# Designing a minibinder against a Litchfieldia MarR family transcriptional regulator

Target, a MarR family DNA-binding regulator from Litchfieldia (possibly one domain of it): MNSKLNQNFRLNNYTISYEQWQVLSRLYEQDGLTQSQLAIKIERDQGSISRLIDNMLKQELVTRQSNENDRRINHIYLTDLSKNIREDLEKLALKTISQATQNMSKEQLQTCLQMLDQIRDNLE

Starting binder: SIKKLAKKSDKELLEFLRNLATAIYIAPILEGDPGPIKKAKKFVKALAKEVPNRKSPLVKEAIKKIKKFLDNGGDDEYLKELIKVAKKAN

Computed backbone of the complex, before any changes:
């Protein structure tokens, strides 16, 4: 949930939601992830991820290819459209962070992410 | 440890709470990973119990703000409010 990110995408003529950005971000890192792998990585149930992916298919942001060995497994790939807009979306994501954090430096942001790792490991 | 953290100065505790909220906000944007909101709620609840009731009003306000931030899914509006409180300690 991130209303500012949604707003910045819309102001720049991208109809990409925060949730769709989460999927794109994972695929930009590793294309061809399965629908199940994406669900785990962005912490969504299978019904929720299925609806999100279906909408992204309709918008031509991704394609879906069934696994040769098990047709129930679907691999999700970036389209040329989503590859071509990557840099713009990444810049807008960084702008959103700068706005929301009141211009925290890269070093400060890295410190915050290291803290999050410690919390993930040490929270019970 | 939470007990050690609760005994830190007001400035250190406020900066910790600001940094925690910031991390939860930026992680899904930068890494595509959702912030651990459920775990963070448990952490803040435990921290609030360890912070002395006589602690600074700013610390008490910051704890309320980060709880509200987490309860609202880590939205940018509530992050802004927490940052404002943390800056008052300077």
């Amino acid at each position: 949930m991130n209303s500012k990110l949604n707003q910045n995408f819309r102001l720049n003529n991208y109809t990409i939601s925060y949730e769709q950005w989460q999927v794109l971000s994972r695929l930009y890192e590793q294309d061809g992830l399965t629908q199940s792998q994406l669900a785990i990585k962005i912490e969504r149930d299978q019904g929720s991820i299925s609806r999100l992916i279906d909408n992204m298919l309709k918008q031509e942001l991704v394609t879906r290819q069934s696994n040769e060995n098990d047709r129930r497994i679907n691999h999700i790939y970036l389209t040329d459209l989503s590859k071509n807009i990557r840099e713009d979306l990444e810049k807008l994501a960084l702008k959103t962070i700068s706005q929301a954090t009141q211009n925290m430096s890269k070093e400060q942001l890295q410190t915050c992410l290291q803290m999050l790792d410690q919390i993930r490991d040490n929270l019970e | 440890s939470i007990k050690k953290l609760a005994k830190k100065s007001d400035k250190e505790l406020l900066e910790f709470l600001r940094n925690l909220a910031t991390a939860i906000y930026i992680a899904p944007i930068l890494e595509g990973d959702p912030g651990p909101i459920k775990k963070a709620k448990k952490f803040v609840k435990a921290l609030a119990k360890e912070v002395p009731n006589r602690k600074s009003p700013l610390v008490k306000e910051a704890i309320k703000k980060i709880k509200k931030f987490l309860d609202n899914g880590g939205d940018d509006e509530y992050l802004k409010e927490l940052i404002k409180v943390a800056k008052k300690a300077n």

All structures and binding effects here are computed rather than measured.

## Mutant 1

Each mutant is built on the template, the best binder so far. Mutated residues belong to the binder, and the residues they contact belong to the target. What happens with lysine in place of Leu79, which rests against the target's Ala100?

Prediction: The mutation is expected to reduce affinity sharply, and no reliable complex emerges. A charge is probably poorly tolerated at this nonpolar contact. The starting design remains the template.

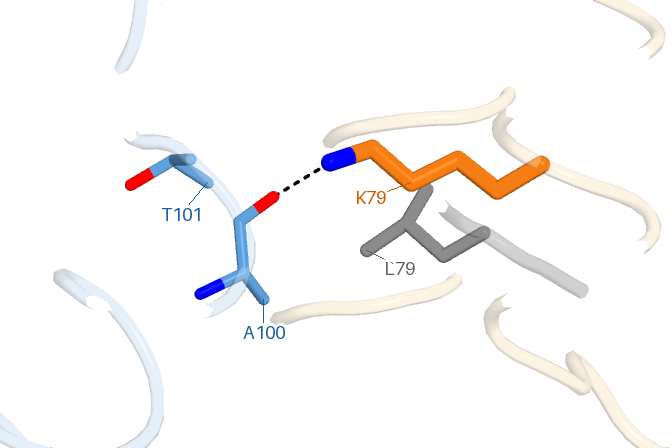
Lysine in place of Leu79 near target Ala100 and Thr101, with the old side chain gray, the new one orange and target residues blue. Each close-up shows one of several predicted models, with close polar atoms joined by dashes; the text follows the consensus of the predictions, so the two can differ.

## Mutant 2

Lys42, in the binder's third helix, has no consistent contact with the target. Does glutamate in its place matter?

Prediction: Predicted affinity is essentially unchanged. Glutamate finds no partner either, which may explain why the charge reversal makes little difference. The mutation is not kept.

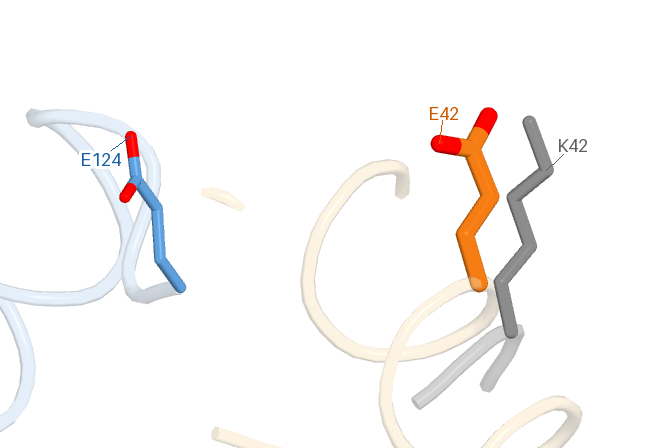
Glutamate in place of Lys42, with target Glu124.

## Mutant 3

The loop residue Asp75 hydrogen-bonds to the backbone of target Ser3. What is the effect of asparagine in its place?

Prediction: Predicted affinity is lower, so aspartate stays. Asparagine loses the bond and only grazes Met1, while binder Pro36 loses contact with Arg120. The charged carboxylate is probably the better acceptor for this backbone.

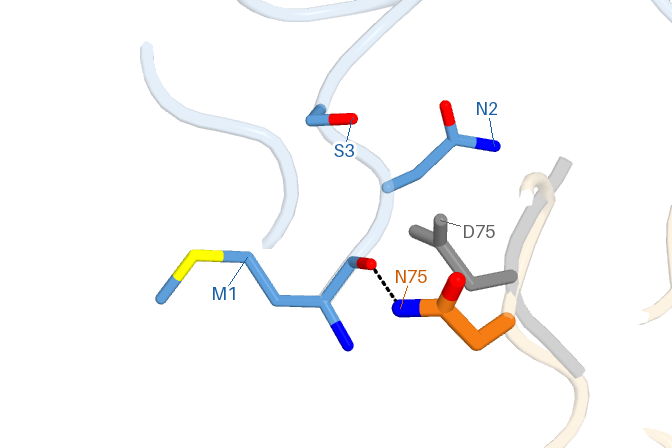
Asparagine in place of Asp75, with target Met1, Asn2 and Ser3.

## Mutant 4

Thr22 lies against Met104 and Cys112, Asp76 hydrogen-bonds to Ser3 and the Lys4 backbone, and Ile83 touches Thr101 and Gln102. How does the binder fare with isoleucine in place of Thr22, tryptophan in place of Asp76 and histidine in place of Ile83?

Prediction: Modelled affinity holds about level, and the template stands. Ile22 keeps the same partners. Trp76 trades its hydrogen bonds for packing on Ala100, whose backbone bonds to His83. Gains and losses may cancel.

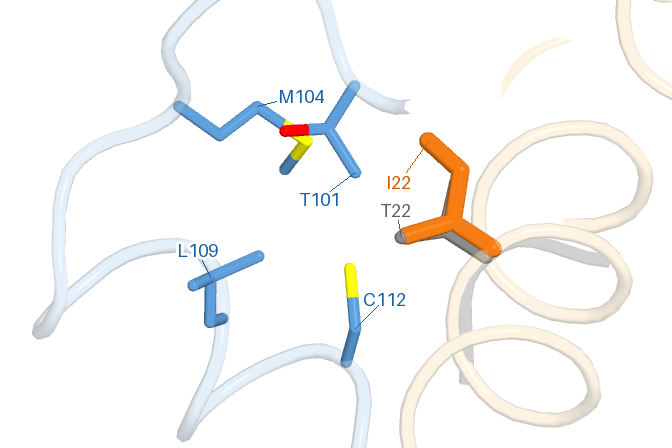
Isoleucine in place of Thr22, with target Thr101, Met104, Leu109 and Cys112.

## Mutant 5

In the binder's second helix, Ala23 meets Cys112 and Leu116, Ile26 meets Ile97, Leu109 and Leu113, and Ala27 brushes Leu113, Leu116 and Arg120. What follows from phenylalanine in place of Ala23, alanine in place of Ile26 and glycine in place of Ala27?

Prediction: Predicted affinity is far lower, with no dependable binding arrangement, and the set is dropped. Phenylalanine may crowd a tight space while Ala26 leaves a hydrophobic gap, but the effects cannot be separated.

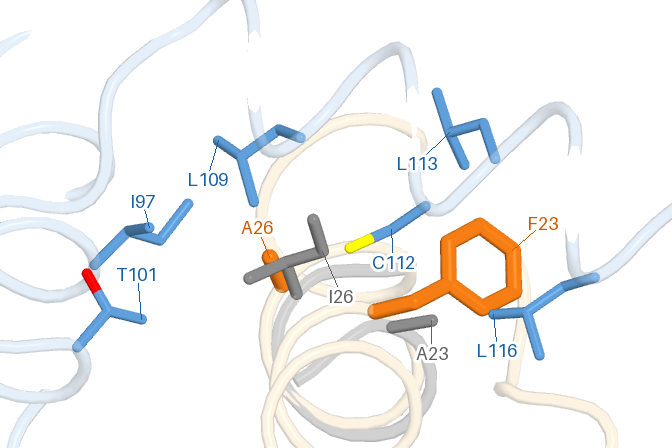
Phenylalanine in place of Ala23 and alanine in place of Ile26, with target Ile97, Cys112, Leu113 and Leu116.

## Mutant 6

Glu31 ends the binder's second helix, against target Leu113. What does tyrosine in its place do?

Prediction: Tyrosine is expected to enhance affinity, and it enters the template. It packs against Leu116 and Arg120, and binder Ala27 also settles onto Leu116, although binder Tyr25 loses its hydrogen bond to Asn2. A large uncharged side chain probably suits this leucine-rich surface better than a carboxylate.

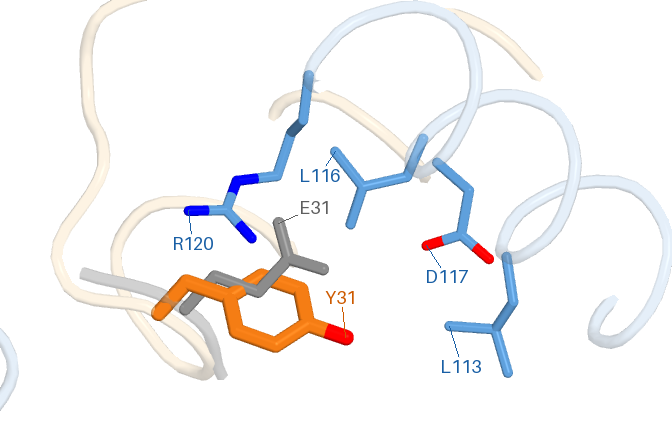
Tyrosine in place of Glu31, with target Leu113, Leu116, Asp117 and Arg120.

## Mutant 7

Asn19 sits against Cys112 and Met115, while the loop residue Gly73 hardly reaches Met1 and Tyr18. How does the binder respond to leucine in place of Asn19 and aspartate in place of Gly73?

Prediction: Predicted affinity is higher, and both mutations carry forward. Leu19 adds Gln108 and Thr111 to the old contacts. Asp73 touches Met1 and makes a backbone hydrogen bond with Tyr18. Fuller nonpolar coverage of the target helix plausibly helps, though either mutation could be responsible.

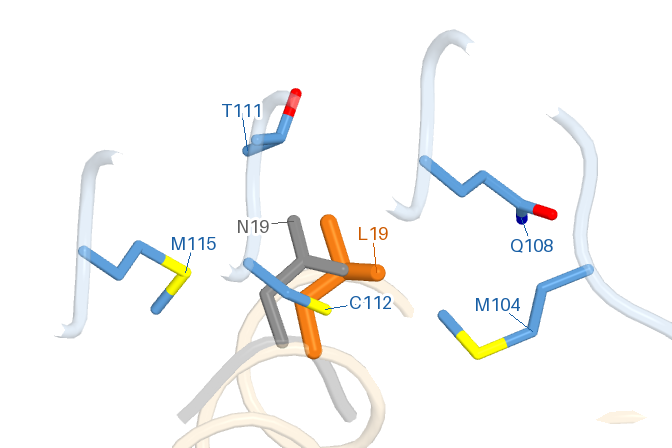
Leucine in place of Asn19, with target Gln108, Thr111, Cys112 and Met115.

## Mutant 8

Ile29 contacts Leu5, Ala93 and Ile97 and has a backbone hydrogen bond with Trp21, whereas Gly35 barely reaches Glu43. What comes of valine in place of Ile29 and lysine in place of Gly35?

Prediction: The pair leaves expected affinity about where it was, and neither is adopted. Val29 keeps the hydrogen bond and exchanges Leu5 for Thr96. Lys35 lies against Glu43 but also near the like-charged Arg26, which may offset any benefit.

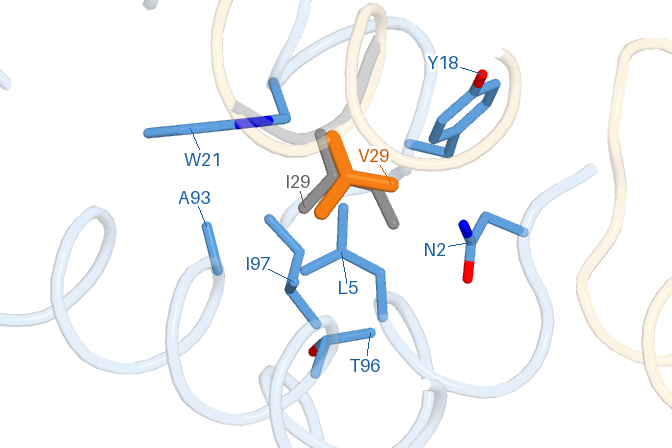
Valine in place of Ile29, with target Leu5, Trp21, Ala93, Thr96 and Ile97.

## Mutant 9

What about lysine in place of Gly35 alone, where glycine only skims Glu43?

Prediction: Again predicted affinity scarcely moves, and the template stands. Lysine meets Glu43 and approaches Arg26 as before, while binder Lys39 loses its hold on Ile119. The matching result suggests that valine at 29 is roughly neutral too.

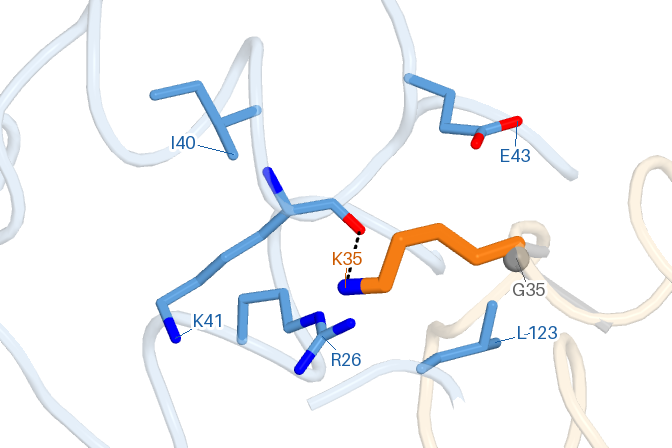
Lysine in place of Gly35, with target Arg26, Lys41 and Glu43.

## Mutant 10

Ala27 rests on Leu116, Pro28 on Tyr18, and Ile29 on Leu5, Ala93 and Ile97. What is the result of glycine in place of Ala27, leucine in place of Pro28 and valine in place of Ile29?

Prediction: Together they are expected to enhance affinity, and this mutant becomes the template. Gly27 largely withdraws from Leu116, Leu28 reaches Met1 and makes a backbone hydrogen bond with Tyr18, and Val29 adds Thr96. Binder Ile26 gains Leu113 and Leu116, and binder Leu30 gains Leu94, although binder Asp33 loses its salt bridge to Arg26. Removing proline may let the helix seat more closely, but no mutant tests that alone.

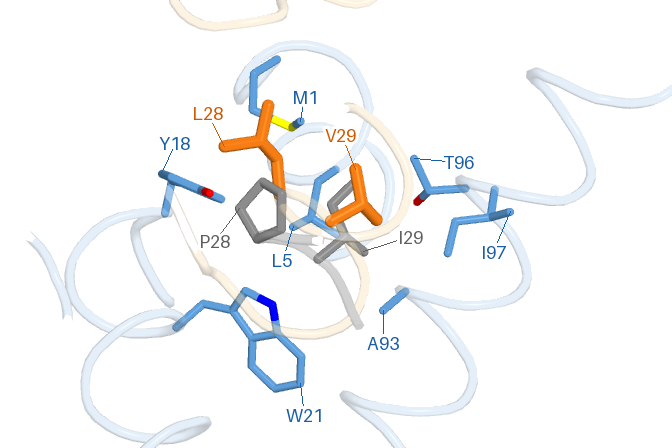
Valine in place of Ile29 and leucine in place of Pro28, with target Met1, Tyr18, Trp21, Thr96 and Ile97.

## Mutant 11

Glu15 hydrogen-bonds to Gln108, Phe16 touches Met115 and Pro36 touches Ile119. What happens with isoleucine in place of Glu15, methionine in place of Phe16 and alanine in place of Pro36?

Prediction: Predicted affinity is lower, so none is retained. Ile15 and Met16 make no lasting contacts, and Ala36 only grazes Ile119 and Leu123. Weakening three contacts along one target helix likely explains the decline.

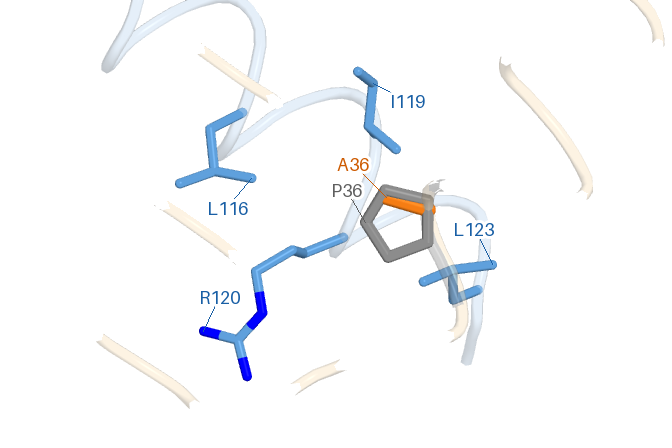
Alanine in place of Pro36, with target Leu116, Ile119, Arg120 and Leu123.

## Mutant 12

The loop residue Asp33 now forms a salt bridge with Arg120. How does glutamate do in its place?

Prediction: The longer side chain is expected to reduce affinity, and aspartate stays. The salt bridge survives, but binder Ile26 loses Leu116. The extra length may nudge the binder, though the contacts explain little.

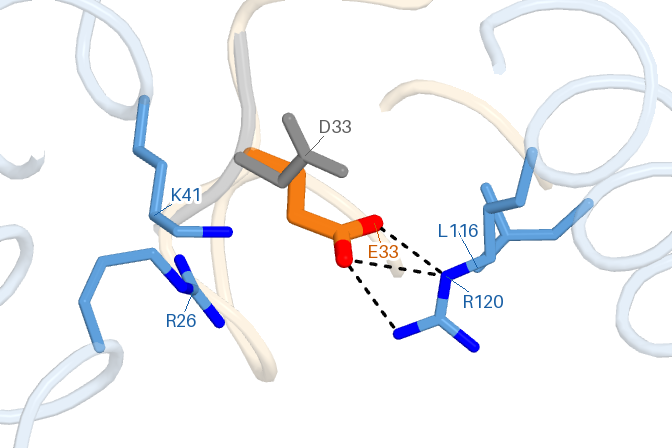
Glutamate in place of Asp33, with target Arg26, Lys41, Leu116 and Arg120.

## Mutant 13

Arg18 brushes Asn103, Met104 and Gln108, Leu19 covers Gln108, Thr111, Cys112 and Met115, and Gly32 has a backbone hydrogen bond with Gln22. What do lysine in place of Arg18, asparagine in place of Leu19 and proline in place of Gly32 bring?

Prediction: Predicted affinity is lower, and the template is unchanged. Pro32 packs against Tyr18, Trp21, Gln22 and Ser25, and Lys18 barely meets Gln108. However, Asn19 gives up Gln108 and Thr111, and the salt bridge from binder Asp33 to Arg120 disappears. These losses may outweigh the new packing.

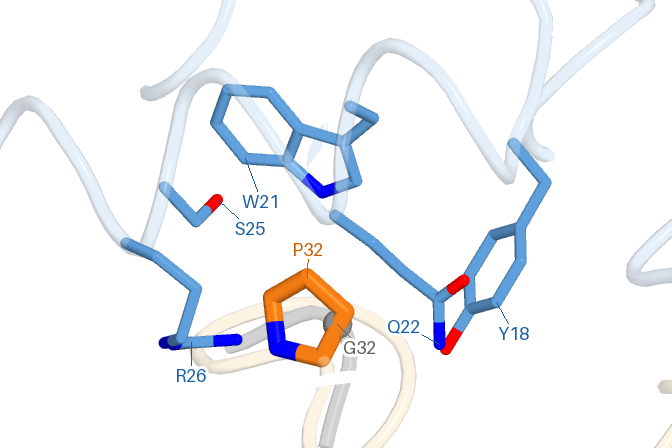
Proline in place of Gly32, with target Tyr18, Trp21, Gln22, Ser25 and Arg26.

## Mutant 14

Gly35 still barely meets Glu43, and Glu50 has no regular partner. Does anything change with lysine in place of Gly35 and leucine in place of Glu50?

Prediction: Computed affinity is much the same, and neither is kept. Lys35 again touches Glu43 without a salt bridge, and Leu50 finds no partner. Both positions seem peripheral.

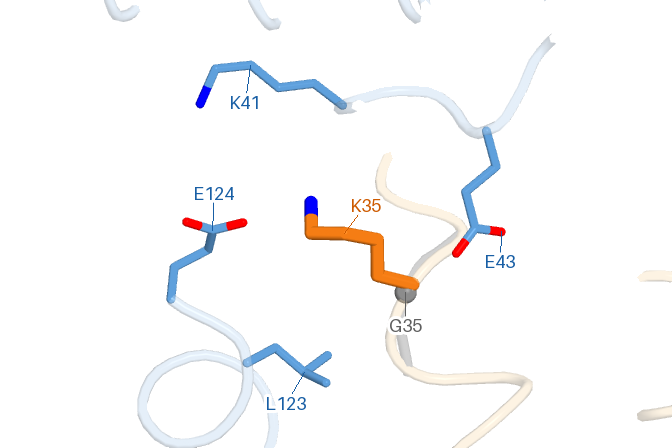
Lysine in place of Gly35, with target Lys41, Glu43, Leu123 and Glu124.

## Mutant 15

Ala23 lies against Cys112 and Leu116, Asp73 now only skims Met1, and Lys80 has no steady contact. What results from serine in place of Ala23, glycine in place of Asp73 and glutamate in place of Lys80?

Prediction: No clear change in affinity is expected, so the template stays. Ser23 keeps both contacts, probably because it is small. Gly73 has no partner, and Glu80 forms a salt bridge with Lys4. Asp73 seems dispensable here, unless that bridge masks its loss.

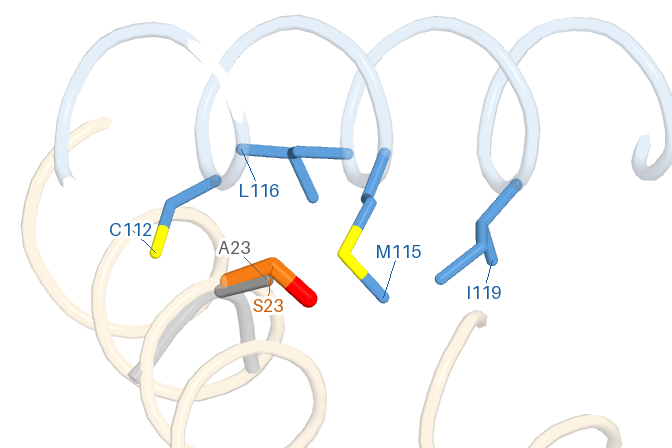
Serine in place of Ala23, with target Cys112, Met115, Leu116 and Ile119.

## Mutant 16

Leu28 touches Met1 and has a backbone hydrogen bond with Tyr18. What is the effect of tyrosine in its place?

Prediction: Tyrosine is expected to reduce affinity and is not adopted. It keeps both interactions and adds packing on Asn2 and Tyr18, so the contacts do not explain the decline.

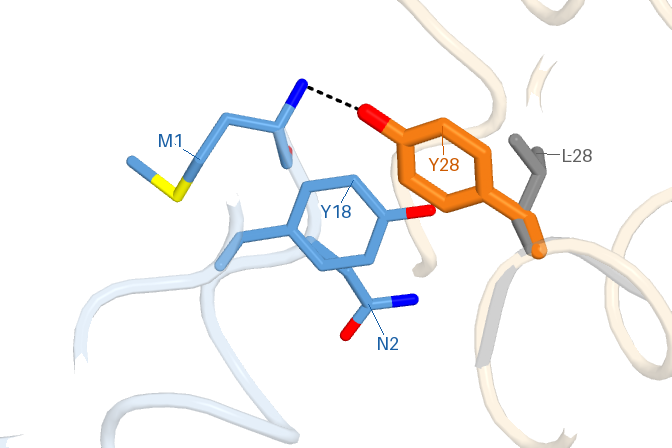
Tyrosine in place of Leu28, with target Met1, Asn2 and Tyr18.

## Mutant 17

Tyr31 packs against Leu116 and Arg120 and has a backbone hydrogen bond with Arg26. How does leucine in its place compare?

Prediction: Predicted affinity is about equal, and tyrosine remains. Leucine loses Leu116 but keeps the other two interactions. A sizeable uncharged side chain appears sufficient, aromatic or not.

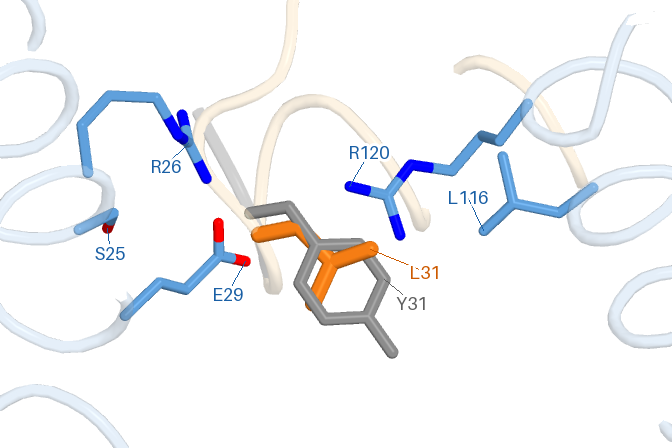
Leucine in place of Tyr31, with target Arg26, Leu116 and Arg120.

## What the target wants from a binder

Mutant 10 is the best design, with a confidently modelled interface and far higher predicted affinity than the start. It carries Leu19, Gly27, Leu28, Val29, Tyr31 and Asp73.

Final binder: SIKKLAKKSDKELLEFLRLLATAIYIGLVLYGDPGPIKKAKKFVKALAKEVPNRKSPLVKEAIKKIKKFLDNDGDDEYLKELIKVAKKAN

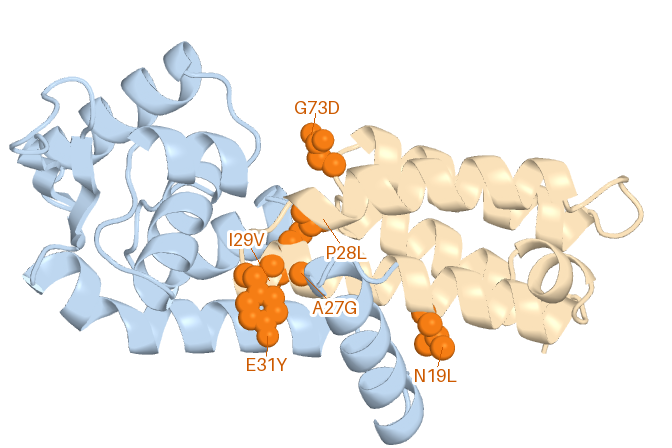
The final complex, with the target pale blue, the binder pale orange and side chains that differ from the start as orange spheres.

The predictions favor a largely hydrophobic second helix in the binder. Phe16, Leu19 and Leu20 cover target Met115, small Ala23 fits against target Cys112 and Leu116, and Ile26, Val29 and Leu30 gather around target Ile97. Binder position 31 suits tyrosine or leucine against target Arg120, and position 28 does better with leucine than tyrosine. Several of these preferences rest on combined mutations.

Around this core, the predictions favor aspartate at binder positions 33 and 75, pairing with target Arg120 and Ser3 respectively. The binder's Glu15 and Pro36 also appear worth keeping, whereas the changes tried at 35, 42 and 50 offer little.

They disfavor lysine at binder position 79, bulk at 23 combined with trimming at 26 and 27, and even conservative replacements of Asp33 and Asp75.